The target is a DUF1330 domain-containing protein from Pseudomonadota.

Target sequence: MSAFVVALARIDINNRNLQTYIKKSEKLAEEYGGQYIIRGPSDTIIEGDYLIDRSLVVLEFTTLAKAESFFFSDSYQKEIKPLRAGTGIYDVAIYEAP

Starting antibody Fv, numbered sequentially along each chain: VH: EVQLVQSGAELKKPGESLKISCKASGYDFDFFYIVWVRQMPGEGLEWMGSINIWDLKIRYSLSFEGRVTFSVDKSTTTAYLQWSSLKVSDSAIYYCARRPNWGTIKNTLDPWGQGTLVTVSS VL: DIVMTQSPSSLSASVGDRVTITCRASQSLYNQLNWYQQKPGKAPKVLIYAASNLESGIPSRFSGSGSGSHFTLTISSLQPEDFATYYCQEQGYGRHGTFGQGTKVEIK

Predicted structure:
Amino acid sequence: MSAFVVALARIDINNRNLQTYIKKSEKLAEEYGGQYIIRGPSDTIIEGDYLIDRSLVVLEFTTLAKAESFFFSDSYQKEIKPLRAGTGIYDVAIYEAP
Amino acid sequence: EVQLVQSGAELKKPGESLKISCKASGYDFDFFYIVWVRQMPGEGLEWMGSINIWDLKIRYSLSFEGRVTFSVDKSTTTAYLQWSSLKVSDSAIYYCARRPNWGTIKNTLDPWGQGTLVTVSS
Amino acid sequence: DIVMTQSPSSLSASVGDRVTITCRASQSLYNQLNWYQQKPGKAPKVLIYAASNLESGIPSRFSGSGSGSHFTLTISSLQPEDFATYYCQEQGYGRHGTFGQGTKVEIK
Repeated sequence: MSAFVVALARIDINNRNLQTYIKKSEKLAEEYGGQYIIRGPSDTIIEGDYLIDRSLVVLEFTTLAKAESFFFSDSYQKEIKPLRAGTGIYDVAIYEAP
Repeated sequence: EVQLVQSGAELKKPGESLKISCKASGYDFDFFYIVWVRQMPGEGLEWMGSINIWDLKIRYSLSFEGRVTFSVDKSTTTAYLQWSSLKVSDSAIYYCARRPNWGTIKNTLDPWGQGTLVTVSS
Repeated sequence: DIVMTQSPSSLSASVGDRVTITCRASQSLYNQLNWYQQKPGKAPKVLIYAASNLESGIPSRFSGSGSGSHFTLTISSLQPEDFATYYCQEQGYGRHGTFGQGTKVEIK
């Protein structure tokens, strides 16, 4: 079953560590077979104000095991994730397709 | 320093092609759009469209679709605006400007290039 | 596409006057509207973002207000250097960036 890492983020894009985080996390995700399905701000806001200044990320993996292997890898947890510390507001979860 | 430097003024005849440039420096090009804006003599600002540098998706304003082409060379961090066949009505100043391609509260066009004057006359 | 309508198209005022420029959008923008200033021969610069936030380095006599489809730029005490054309721009929902037609402010 496909699995999805889903994130909503409001960030300081001019932060150099954040820029490094984005590039390194993208490369690592691809190494684990991840594919970005959605990445960016909303195109149209229908209702509410929470989403206006946030980007949605949807990163697809072929299995839940691959998504979790990426997210909980030493490379991600110890070397890449700390680069985004203090750079914004992040809400992240993994979802398995039905 | 973050800046956009545009190519110099152009004097052209109707029917000629033209490609003008916008060189970006001082920031990571991938995290922004480049937006093109036209200003005809004595007139207001017109949004022509944008190119998202991260995924190279292009959006044209309805008025400019089919009239111009946007492109980018990531290796030189340069955006381009081009016409295949200029008309006298294309005489204007053309600006490039930068806008974030990630969600943030401050989604402004900043900085702007200095503008490129294009004059098309027979 | 979103239509942006500014009023007035031009105005004349004296130094020290309070100046108000309005911008109406053809659909609700919530707060996604910017204001720019352009002086002759120069590129525009940001004054206000997200309807009411003052850009760094812009004097506090500039303020923005409004939400939805009706927005206002106010200059509380006009100065000689405020002699310029002002534009509103919808930020788009990631896709567009339509400008109003502009308001030229002339000092008498």

Every structure and effect on binding described here comes from computation, not from experiment.

Q: Do VH T104R and VL N31V together push the binder's predicted affinity up or down?

A: Neither direction, it seems. VH T104 makes a backbone hydrogen bond with target D53, whereas arginine forms a salt bridge with target D12. VL N31 only grazes target I52, and valine finds no steady partner. VH W54 also loses its packing on target R39, and VH W102 on target V57, so gains and losses may cancel. The starting design remains the current lead.

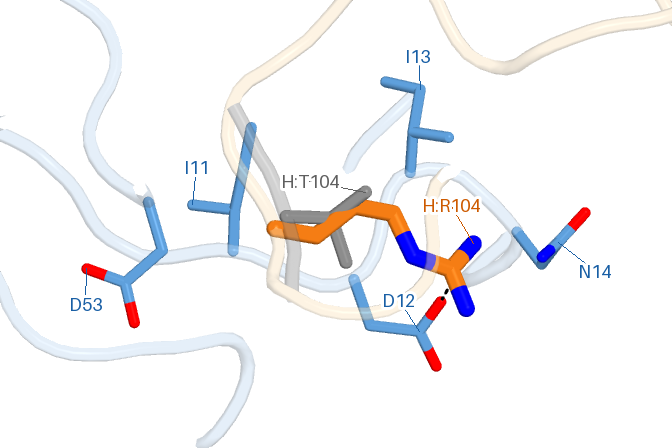
VH T104R is shown near target D12 and D53, with the old side chain gray, the new one orange and target residues blue. The close-ups each come from a single predicted structure, whose polar contacts are dashed; only those that persist from model to model count as bonds in the text.

Q: Does VL Y93D help or hurt predicted binding?

A: Neither. In CDR-L3, the tyrosine brushes target S42, while aspartate rests against target D43, and VL Q32 gains a hydrogen bond to target D53. Bringing two acids together may offset the added contact. The replacement is not kept.

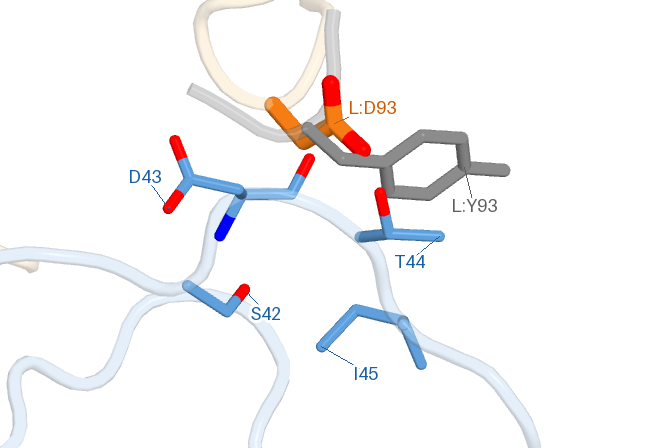
VL Y93D is shown with target S42, D43, T44 and I45.

Q: Is VH F32R with VL Y93F predicted to be deleterious to binding of the target?

A: No, the pair is neutral. VH F32 skims target I13 and N14, and arginine hydrogen-bonds to the latter. At VL 93, phenylalanine trades a faint touch of target S42 for hydrophobic packing on target I45. VH W102 loses contact with target V57, perhaps balancing these gains. The current lead stands.

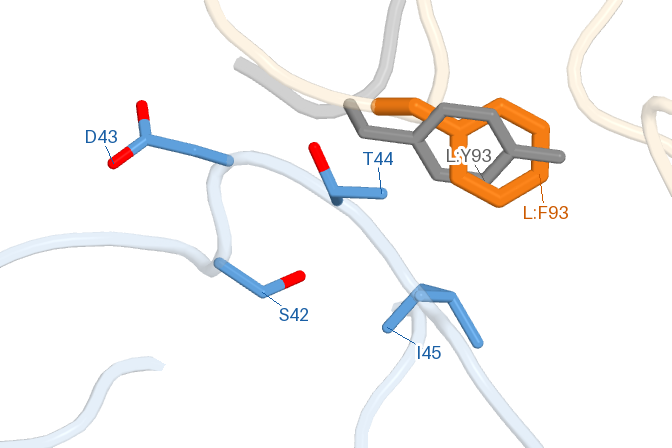
VL Y93F is shown with target S42, D43, T44 and I45.

Q: Is VH D28K likely to strengthen modelled binding?

A: No, it probably weakens it. This CDR-H1 aspartate forms a salt bridge with target K23. The variant cannot be placed reliably on the target, so its contacts are unknown, but lysine would plausibly turn attraction into repulsion. Aspartate stays.

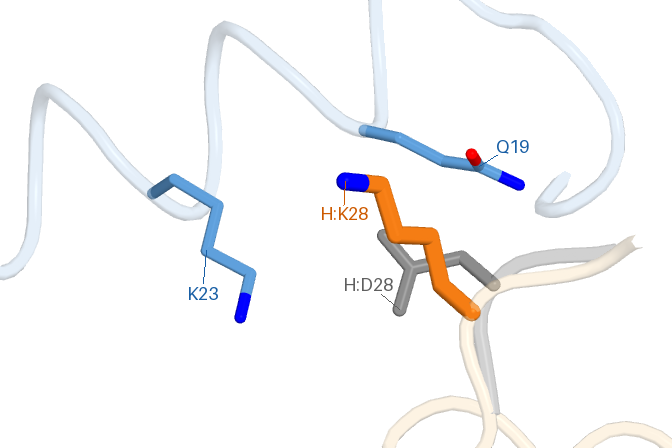
VH D28K is shown with target Q19 and K23.

Q: In your opinion, do VH I105P and VL L29I move the computed affinity up or down?

A: Up. In CDR-H3, VH I105 hardly reaches target D53, whereas proline packs against target R10. Its ring also restricts the backbone, which may steady the hydrogen bonds made by neighbouring VH G103 and T104. VL 29 has no lasting target contact before or after. Proline offers the more visible explanation, but this step cannot separate the two replacements. Both enter the current lead.

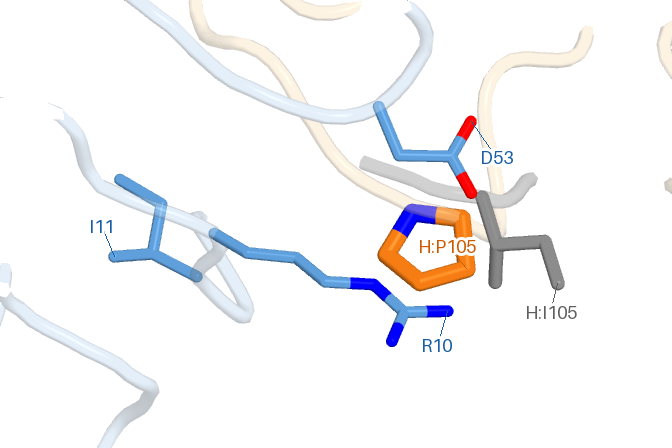
VH I105P is shown with target R10, I11 and D53.

Q: Do VH F32L and VH P100L help or hurt in the prediction?

A: Neither. In the current lead, both residues lie against target I13. Leucine at VH 32 loses that contact, and leucine at VH 100 only brushes target I13 and N14. VH Y27 gains hydrogen bonds to target N14 and the I13 backbone, while VH W54 lets go of target E26, Y36 and R39. This looks like an even trade, and neither replacement is kept.

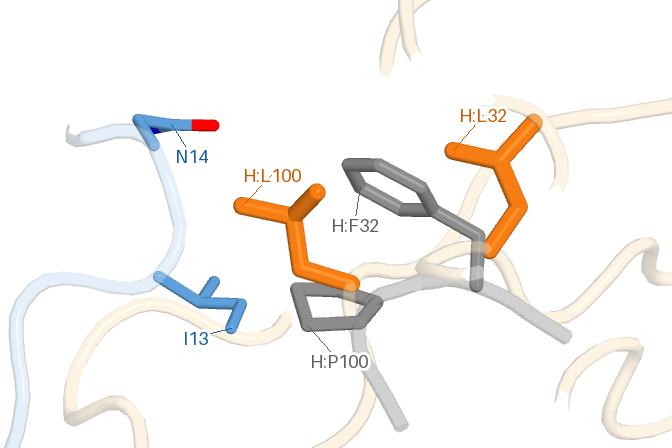
VH P100L and F32L are shown with target I13 and N14.

Q: Is VL Y30D expected to be deleterious to binding?

A: Yes, deleterious. This CDR-L1 tyrosine packs against target D49 and I52. Aspartate still touches target I52 but puts a negative charge beside target D49, and VH F32 loses its packing on target I13. Repulsion and the missing ring are plausible causes. Tyrosine stays.

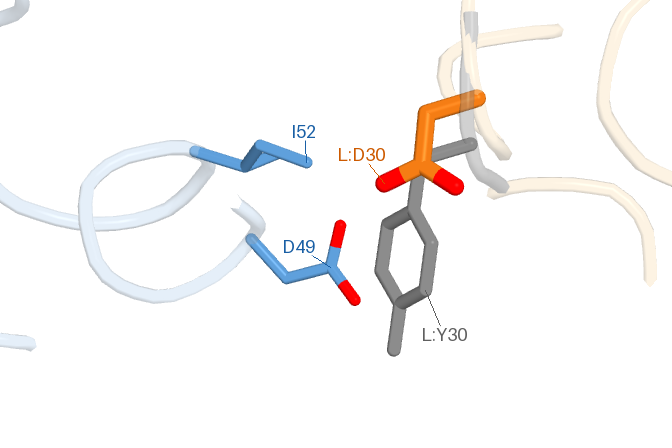
VL Y30D is shown with target D49 and I52.

Q: Is VL Q91R likely to strengthen predicted binding?

A: Yes, likely. The CDR-L3 glutamine has no stable partner on the target, while arginine forms a salt bridge with target D53. A longer, positive side chain appears to suit this acidic stretch. The replacement joins the current lead.

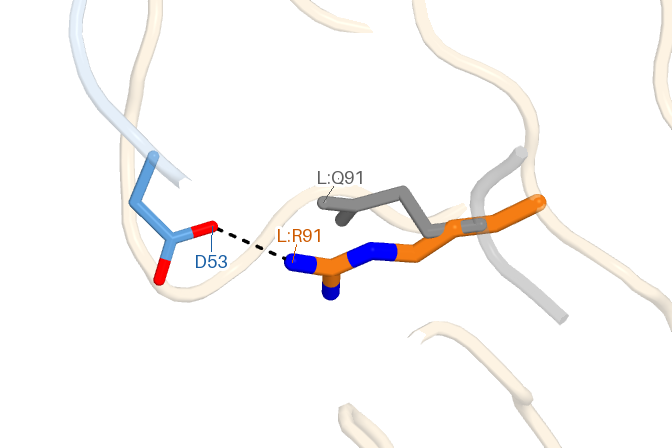
VL Q91R is shown with target D53.

Q: Would you expect VH R99Q to push the modelled affinity up or down?

A: Up. Neither side chain at this CDR-H3 position holds on to the target, so the effect is presumably indirect. VL Q32 and Y93 gain hydrogen bonds to target D53, VL Y30 shifts from target D49 to I45, and VH W54 loses a hydrogen bond to target E26. The smaller, uncharged glutamine may let nearby loops settle differently. It is carried forward.

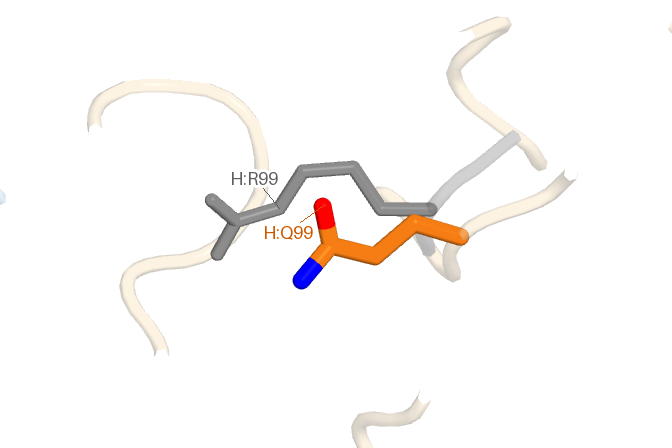
VH R99Q is shown with no target residue close enough to draw.

Q: Does VH Y33F help or hurt computed binding?

A: Neither. This CDR-H1 ring makes no sustained target contact with or without its hydroxyl, which fits the lack of effect. The current lead is unchanged.

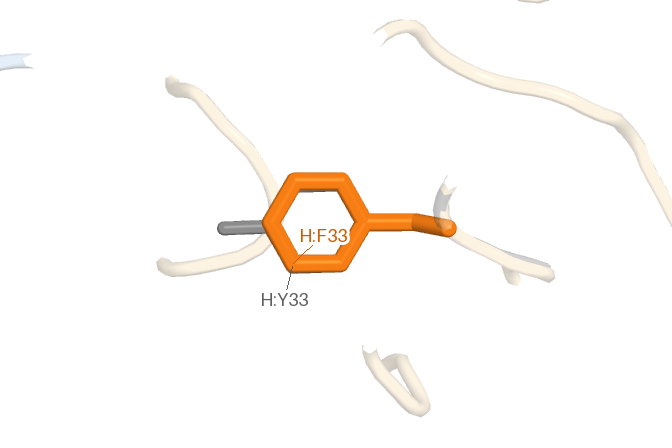
VH Y33F is shown with no target residue in drawing range.

Q: Are VL R91D and VL R95K together deleterious to modelled binding?

A: Yes, deleterious. At VL 91, the salt bridge with target D53 gives way to two neighbouring acids, and VL Q32 loses its hydrogen bond to the same residue. Lysine at VL 95 keeps the salt bridge with target D43 but drops a hydrogen bond to the target S42 backbone. New bonds from VL Y93 and H96 to the target backbone apparently do not compensate. The charge reversal is the likelier cause, though it is not tested alone. Both arginines stay.

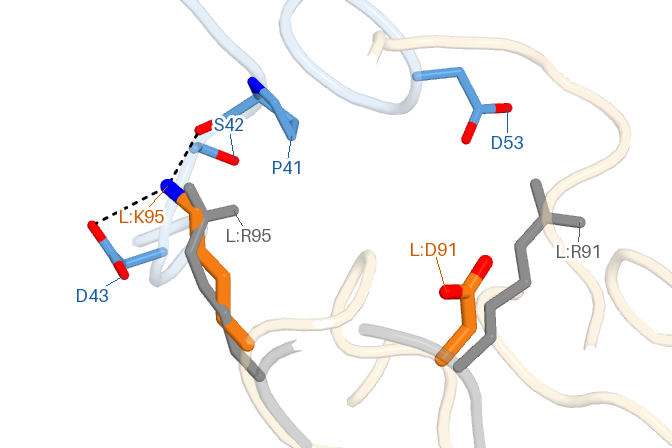
VL R95K and R91D are shown with target P41, S42, D43 and D53.

Q: Is VL N53Y likely to strengthen binding in the model?

A: No, it is probably neutral. Neither asparagine nor the larger tyrosine engages the target from this CDR-L2 position, so the ring seems to have nothing to pack against. It is not adopted.

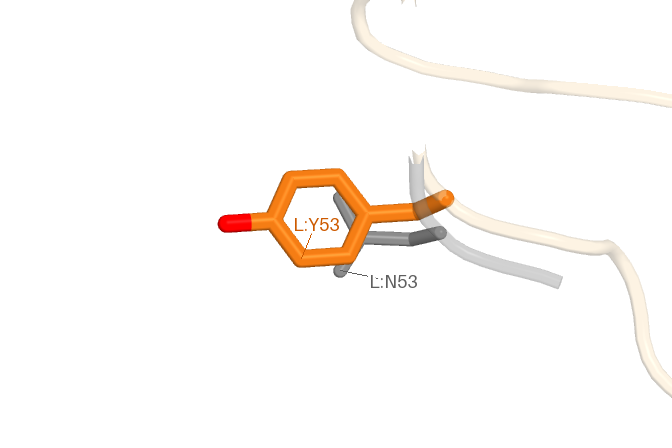
VL N53Y is shown with no target residue near enough to include.

Q: Which way do you think VH Y33F and VH I53A push the predicted affinity, up or down?

A: Up. Neither position makes steady target contact before or after, and VH F32 loses its packing on target I13, so the contacts do not explain the gain. Because VH Y33F alone is neutral on the same lead, the benefit probably comes from the CDR-H2 alanine, by itself or together with the phenylalanine. Both pass into the current lead.

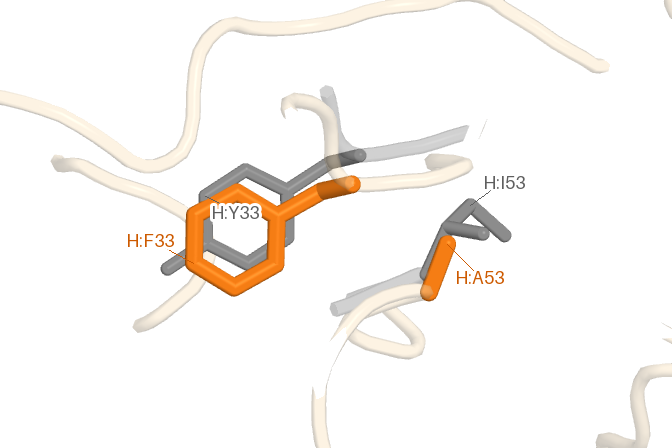
VH Y33F and I53A are shown with no target residue close enough to draw.

Q: Do VH F31W and VL Y30W help or hurt predicted binding?

A: They hurt. VH F31 nestles against target I13, Q19, I22 and K23, but tryptophan retains only I13 and I22, and VH D30 loses its salt bridge with target K23. At VL 30, either ring packs against target I45 and I52. This suggests that tryptophan fits poorly against the target helix, although the step does not isolate that replacement. Neither is kept.

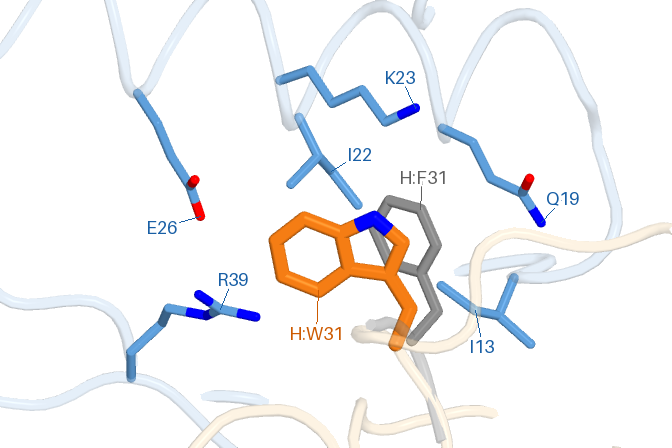
VH F31W is shown with target I13, Q19, I22 and K23.

Q: Is VL Y93L deleterious to computed binding of the target?

A: Yes, deleterious. In the current lead, the tyrosine lies against target P41 and D53 and hydrogen-bonds to the latter, while leucine keeps only the P41 contact. VL Q32 also loses its bond to target D53, and VL Y30 its packing on target I45, though VH W54 picks up target Y36. Aspartate and phenylalanine are tolerated in earlier steps, when this tyrosine scarcely meets the target, so its value seems to depend on the network since formed around target D53. Tyrosine stays.

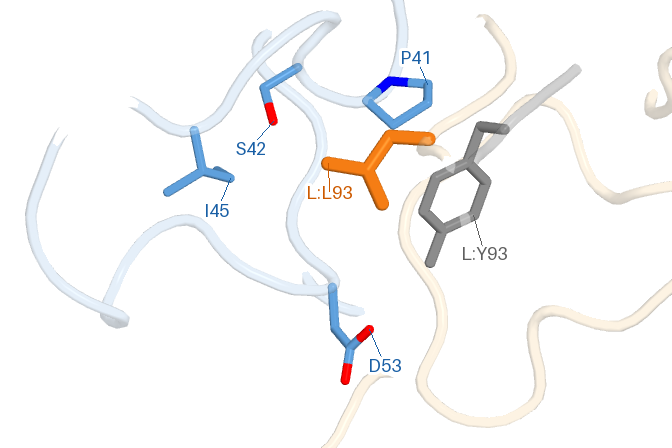
VL Y93L is shown with target P41, S42, I45 and D53.

The best design overall carries VH Y33F, I53A, R99Q and I105P with VL L29I and Q91R, and it is predicted to bind far better than the starting design.

Final sequence: VH: EVQLVQSGAELKKPGESLKISCKASGYDFDFFFIVWVRQMPGEGLEWMGSINAWDLKIRYSLSFEGRVTFSVDKSTTTAYLQWSSLKVSDSAIYYCARQPNWGTPKNTLDPWGQGTLVTVSS VL: DIVMTQSPSSLSASVGDRVTITCRASQSIYNQLNWYQQKPGKAPKVLIYAASNLESGIPSRFSGSGSGSHFTLTISSLQPEDFATYYCQERGYGRHGTFGQGTKVEIK

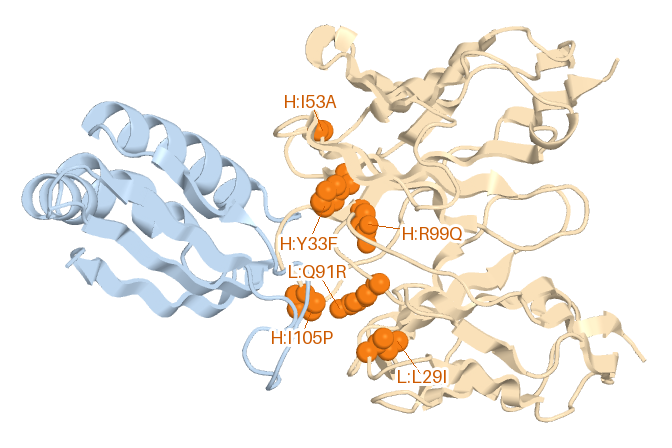
The final complex is shown with the target pale blue, the binder pale orange and the side chains that differ from the start as orange spheres.

The predictions favor a binder centred on CDR-H3. In the confidently modelled final interface, the large ring of VH W102 packs against target I11, I13, I22, R39, S55 and V57, while VH G103 and T104 pair backbone to backbone with target I11 and D53. VH P100 and P105 rest on target I13 and R10, and VH W54, from CDR-H2, on target R39. VH W54, W102 and G103 are never replaced, so their importance is inferred from contacts alone.

At the target helix, the predictions favor acids at VH 28 and 30 facing target K23, with phenylalanine at VH 31. Along the target's acidic loop, they favor positive side chains at VL 91 and 95 for target D53 and D43, hydrogen-bond donors at VL 32 and 93 around target D53, and an aromatic ring at VL 30 over target I45 and I52. Away from direct contact, glutamine at VH 99 and the pairing of VH F33 with A53 are also preferred.

The predictions argue against lysine at VH 28, acids at VL 30 and probably VL 91, probably a bulkier ring at VH 31, and leucine in place of VL Y93 once that tyrosine bonds to target D53. They also suggest that a new contact brings little when established ones are lost along with it.